# A nanobody on the helix and strand of a glutathione S-transferase domain protein

The surface covered by this nanobody consisted of an alanine-rich helix, a neighbouring β-strand and a short helical turn leading toward that strand. It belonged to a glutathione S-transferase domain protein from Maricaulaceae. All structures and binding outcomes described here came from computation, and none was measured.

Target sequence: MFMTDLIYRIADPAALAAASLSGAYEGEAHDKADGFIHASTLDQLADTLQIHYADAGRLGVAEIDASALGDTLKWEKSRGGEMFPHIYGPVPFSAITGVHLIKRDEEGAWRLPPELSR

Starting nanobody, numbered sequentially rather than by an antibody scheme: QGQLVESGGGLVQPGGSLRLSCADAGDIDNVFMMAWYRQAPGKERELVARIILDVLTDYADFVKGRFTISRDNAKSTLYLQMNSLKPEDTAMYYCARSTLSNPRGPYWGQGTRVTVSA

At the outset, the binder's CDR2 loop lay along the target helix from P13 to L21. CDR3 met target F93, S94, G98 and V99, while F32 of CDR1 reached between these regions to touch target S20, F93 and V99. Each design was made from the best one so far, called the template, and compared with it.

## CDR2 against the helix

The I52→W variant's engagement with the target was predicted to fade. Binder I52 had rested on target A17 and L21. Tryptophan kept both and reached S20, but the pose shifted: binder F32 left target F93 for L16 and A17, and binder R50 and L56 each lost a helix contact. The indole was probably too bulky to fit without displacing its neighbours, and a new hydrogen bond from binder S101 to the backbone of target I96 did not compensate.

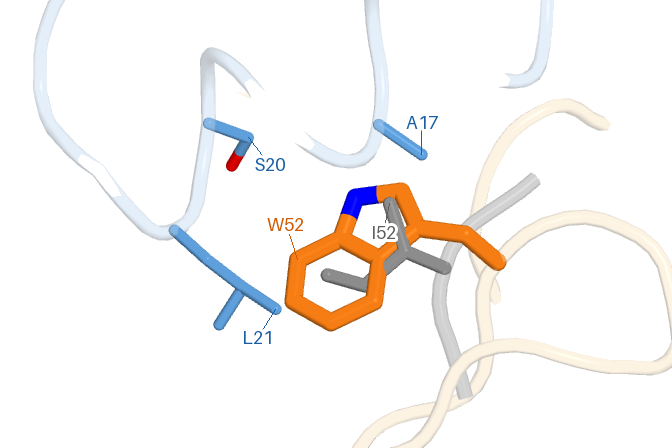
The I52→W swap beside target A17, S20 and L21, with the old side chain gray, the new one orange and target residues blue. These views use one predicted model apiece and draw its polar contacts as dashes; a bond that most other predictions lack is treated as absent in the text.

The R50→D + L56→S design bound less strongly than the template in the prediction. Binder L56 had covered target A17, A18 and L21, whereas serine only grazed A17. Position 50 kept little of its contact with target L21, and binder D58 lost its own. Uncovering this nonpolar face was a plausible cause, although the two swaps could not be judged separately.

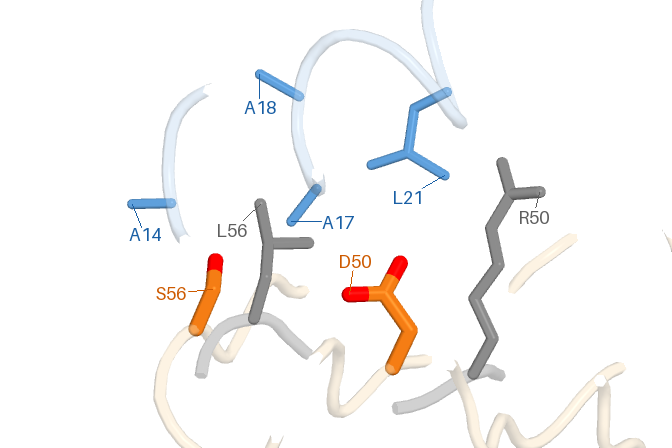
The R50→D + L56→S swaps with target A14, A17, A18 and L21.

## The strand and its flanks

Under L100→S, predicted affinity went up. This CDR3 position already shared a backbone-to-backbone hydrogen bond with target V99. Serine preserved it, added another to the V99 backbone and lay against target H100, suggesting that a small polar group suited the exposed strand edge better than leucine did. Elsewhere, binder D29 gained a salt bridge to target R111, binder L53 exchanged target L101 for L16 and V99, and binder R50 eased off target L21. This design became the template.

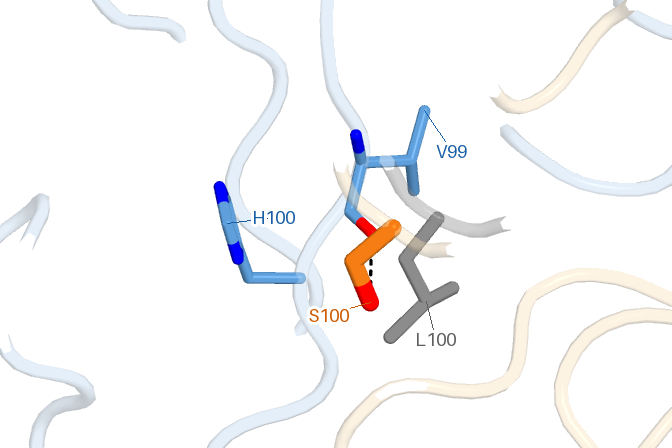
The L100→S swap with target V99 and H100.

With R104→M, the binder was expected to hold the target about as tightly as the template did. In that template, binder R104 leaned on target F93 and hydrogen-bonded to the backbone of F93 and I96. Methionine retained only the packing, and the bridge from binder D29 to target R111 also disappeared. These polar contacts apparently brought little net benefit, perhaps because water competed for them. The swap was not kept.

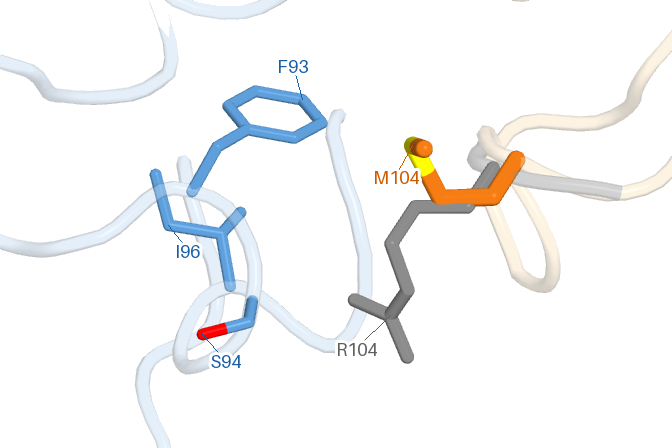
The R104→M swap with target F93, S94 and I96.

The L53→R variant's modelled engagement fell sharply. Binder L53 had nestled between helix and strand, against target P13, L16, A17 and V99, with a backbone hydrogen bond to target R58. No reliable pose emerged for the variant, so its contacts could not be read. The likely difficulty was placing a long, charged side chain in a nonpolar hollow.

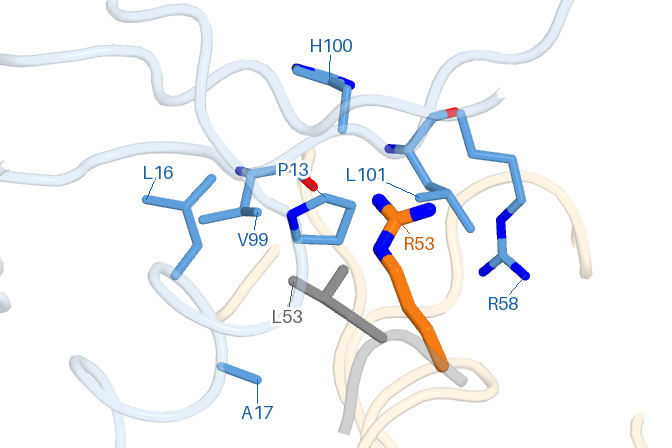
The L53→R variant laid onto the earlier design's pose, with target P13, L16, A17, R58 and V99 among the residues drawn.

The R104→H design was computed to bind more strongly than the template. Histidine kept the hydrogen bonds to the backbone of target F93 and I96 and packed against S94 as well as F93, while binder P103 gained contact with target T97. Since methionine had matched arginine without those bonds, the advantage probably lay in the closer fit of the compact ring. H104 was carried forward alongside S100.

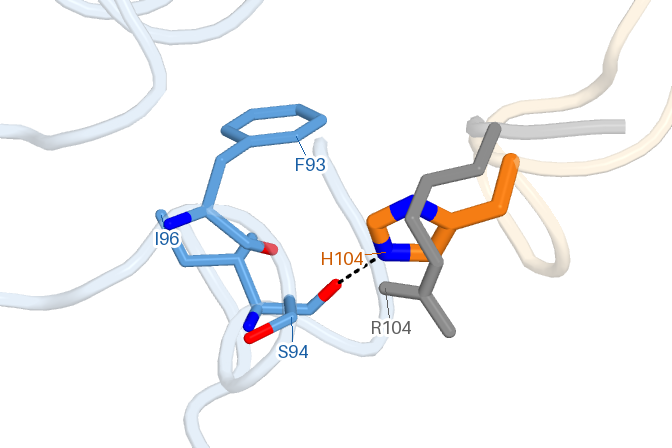
The R104→H swap with target F93, S94 and I96.

## Around the rim and along CDR3

Under M34→V, predicted affinity held about steady. Neither side chain at this CDR1 position made a lasting contact with the target, which was consistent with the indifference. The template retained methionine.

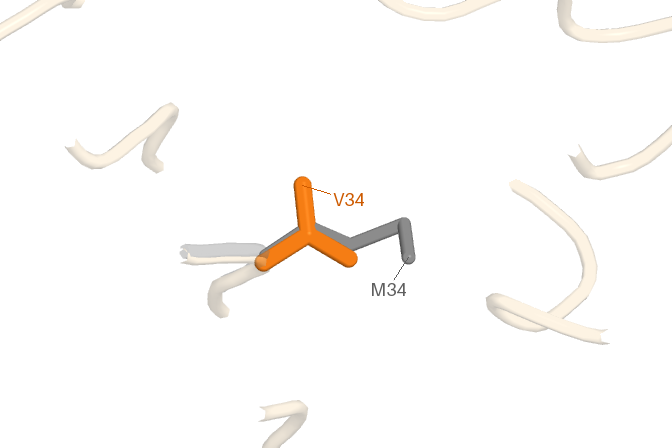
The M34→V swap, with no target residue near enough to be drawn.

With D58→F, the binder was predicted to grip more loosely. Both aspartate and phenylalanine touched target L21, and the ring found no additional partner. An aromatic group beside a leucine might have seemed a natural match, and the contacts did not explain the decline.

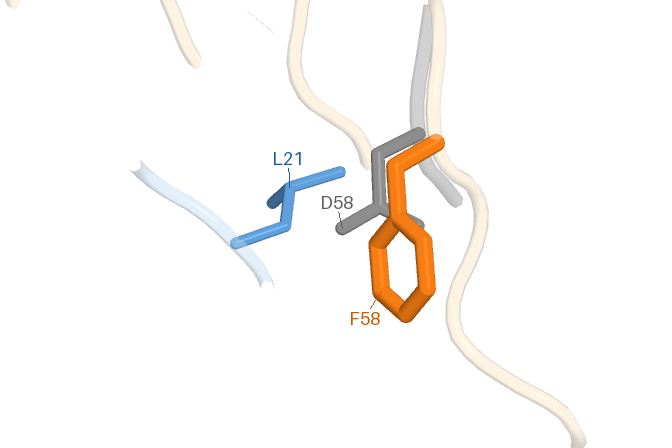
The D58→F swap with target L21.

The S100→N variant's computed engagement weakened. Asparagine kept both hydrogen bonds to target V99 and the contact with H100, and it also pressed against V99. Meanwhile, binder L53 lost target P13 and gained L101. Leucine and asparagine had now both fared worse than serine, suggesting that small size mattered here and that polarity alone was insufficient.

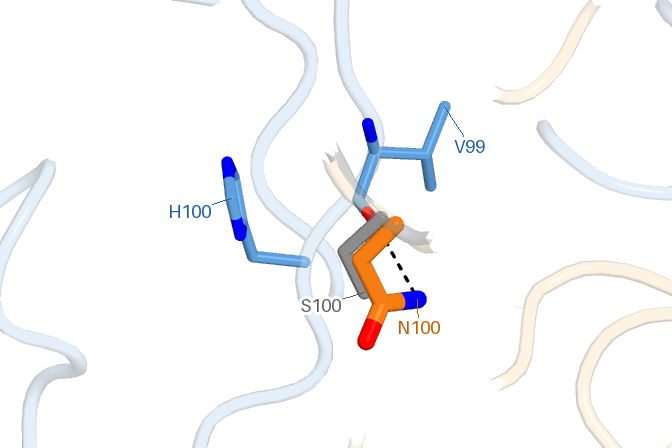
The S100→N swap with target V99 and H100.

The D54→S design bound about as strongly as the template in the prediction. Binder D54 had formed a salt bridge with target R58, whereas serine had no stable partner. The ion pair may have repaid little more than the cost of shedding water from its charges. Aspartate stayed in the template.

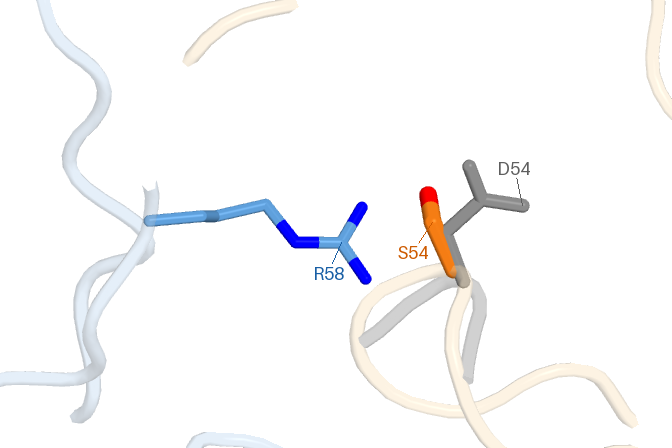
The D54→S swap with target R58.

Under D58→K + S101→T, predicted affinity dropped steeply. Lysine still touched target L21 but reversed the charge at binder position 58. In CDR3, S101 had hydrogen-bonded to target E115, while threonine lost that bond and merely brushed target T97 and G98. The charge reversal, the lost bond or the added branching could each have contributed, and neither swap was tried alone.

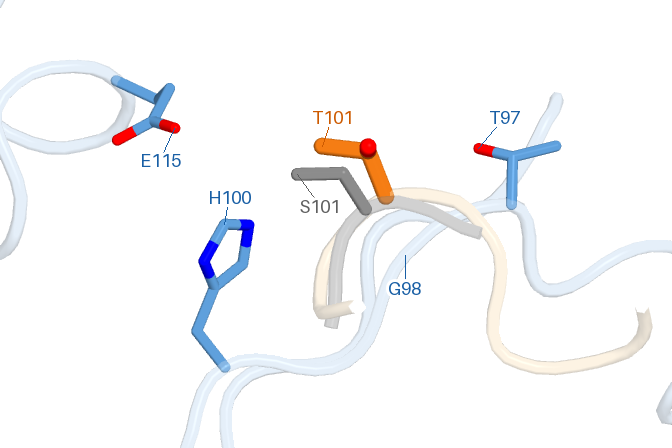
The S101→T swap with target T97, G98, H100 and E115.

With R50→H, the binder was expected to hold on much as the template did. Histidine settled against target L21, which arginine had only skimmed, but binder L56 lost target A18 and binder D58 lost L21. Contact along the helix seemed to have been redistributed without a net gain, and arginine was retained.

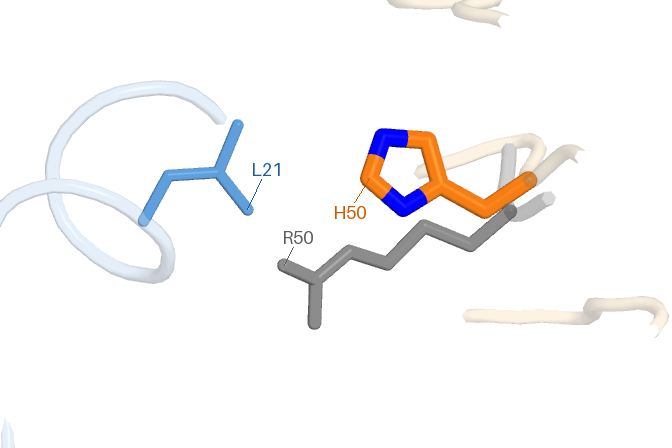
The R50→H swap with target L21.

## CDR3 at the start of the strand

The P103→N variant's engagement was predicted to fade. Binder P103 had lain against target T97 and G98, and asparagine found no lasting contact. The effect spread to binder H104, which lost its hydrogen bond to the target F93 backbone and its packing on F93 and S94. Proline restricts backbone rotation, so it may have held its neighbour in position.

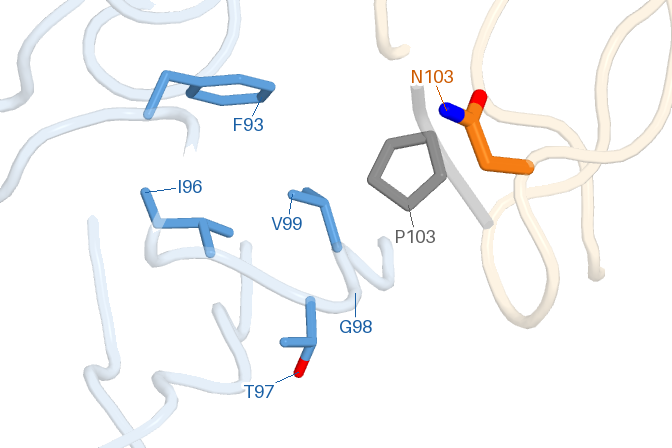
The P103→N swap with target F93, I96, T97, G98 and V99.

The P103→A design was modelled as binding less strongly than the template. Alanine also failed to stay against the strand, and binder H104 again lost its bond to target F93 and its contact with S94. That a small nonpolar residue and a polar one both fell short pointed to the proline ring itself, which remained in the template.

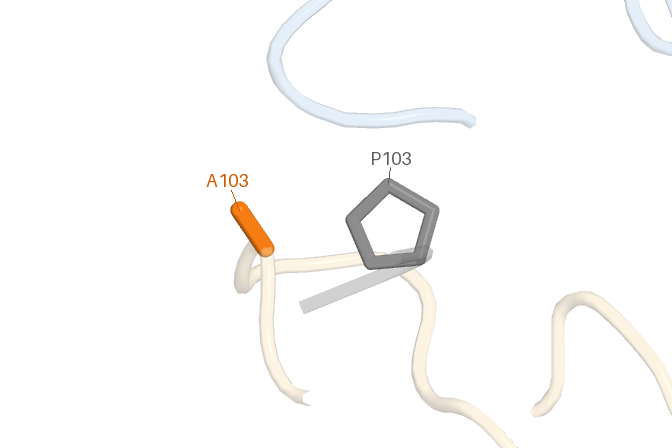
The P103→A swap, with the old binder laid onto the new pose and no target residue near enough to be drawn.

## The periphery and the helix face

Under N30→D, computed affinity stayed roughly level. Neither residue at this CDR1 position engaged the target steadily, so the added negative charge had no evident partner. The swap was not adopted.

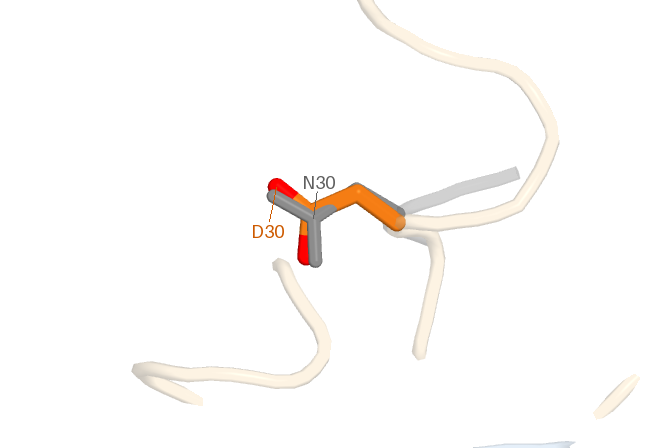
The N30→D swap, with no target residue near enough to be drawn.

With D54→Y + L56→Y, the binder was predicted to attach more loosely. Binder Y54 gave up the salt bridge to target R58 and scarcely reached L101. Binder Y56 kept target L21 but lost A17 and A18, and binder D58 also parted from L21. Because the bridge had been dispensable earlier, poorer helix coverage seemed the likelier cause, though a penalty from tyrosine at position 54 could not be excluded.

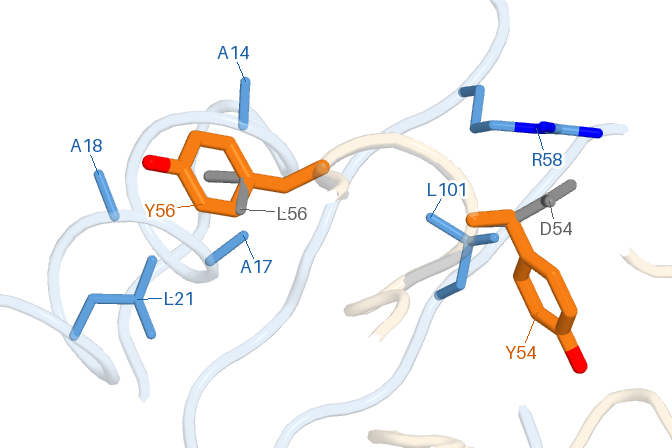
The D54→Y + L56→Y swaps with target A14, A17, A18, L21, R58 and L101.

The G105→R + P106→L variant's engagement was predicted to intensify. Neither CDR3 position had a steady target contact before or after, so the contacts did not explain the gain. Replacing glycine and proline alters a loop's backbone preferences, which might have helped present the preceding residues. Both swaps entered the template, with their separate contributions unknown.

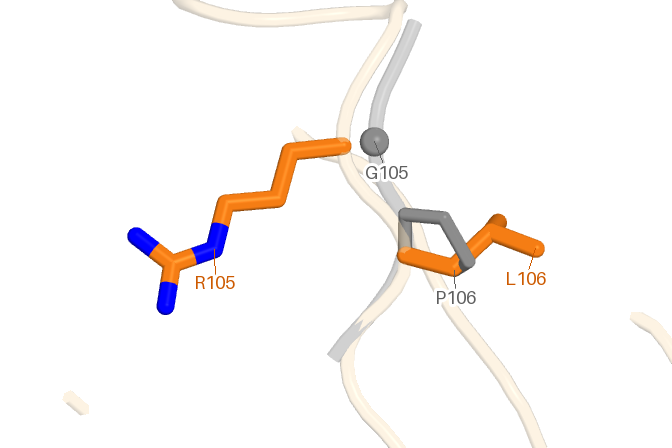
The G105→R + P106→L swaps, with no target residue near enough to be drawn.

The D29→F + L56→I design was computed to bind about as strongly as the template. Binder position 29 traded its salt bridge with target R111 for packing on target L101 and K103. Binder I56 held target A17 and A18 but lost L21, and binder D54 regained a bridge to target R58 that had lapsed in the template. Gains and losses may have cancelled, and the pair was not kept.

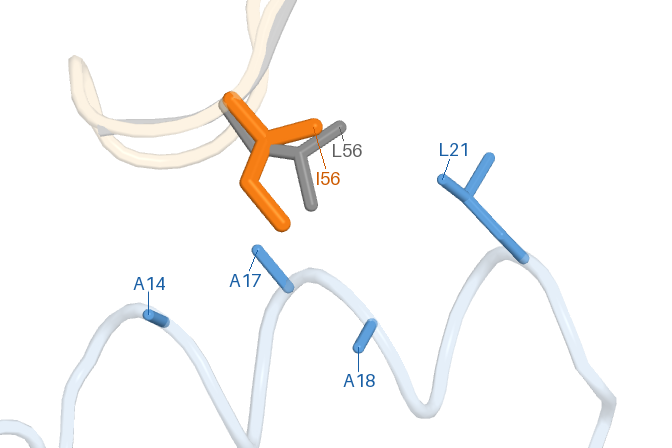
The L56→I swap with target A14, A17, A18 and L21.

## The interface as a whole

The best design carried L100→S + R104→H + G105→R + P106→L. It was predicted to bind far better than the starting nanobody, and its interface was modelled with confidence.

Final sequence: QGQLVESGGGLVQPGGSLRLSCADAGDIDNVFMMAWYRQAPGKERELVARIILDVLTDYADFVKGRFTISRDNAKSTLYLQMNSLKPEDTAMYYCARSTSSNPHRLYWGQGTRVTVSA

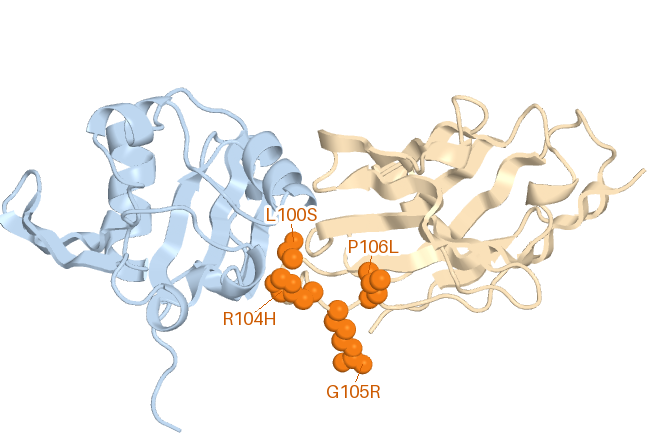
The whole final complex, with the target pale blue, the binder pale orange and side chains that differ from the start as orange spheres.

On the target helix, the predictions favored medium-sized aliphatic side chains: binder I52 over target A17 and L21, binder L56 across A17, A18 and L21, and especially binder L53 among target P13, L16, A17 and V99. Binder F32 and V55 completed this nonpolar cover but were never varied. Along the strand and turn, they favored compact residues fitted to the target backbone, with binder S100 bonding to target V99, binder P103 resting on T97 and G98, and binder H104 bonding to F93 and I96. The binder's R105 and L106 helped as a pair without steady contact, while its salt bridges from D29 and D54 appeared dispensable.

The predictions argued against arginine at binder position 53, large aromatic rings at 52 or 58, larger replacements for S100 and the loss of P103. Paired swaps also gave reason to avoid serine or tyrosine at 56, and lysine at 58 together with threonine at 101.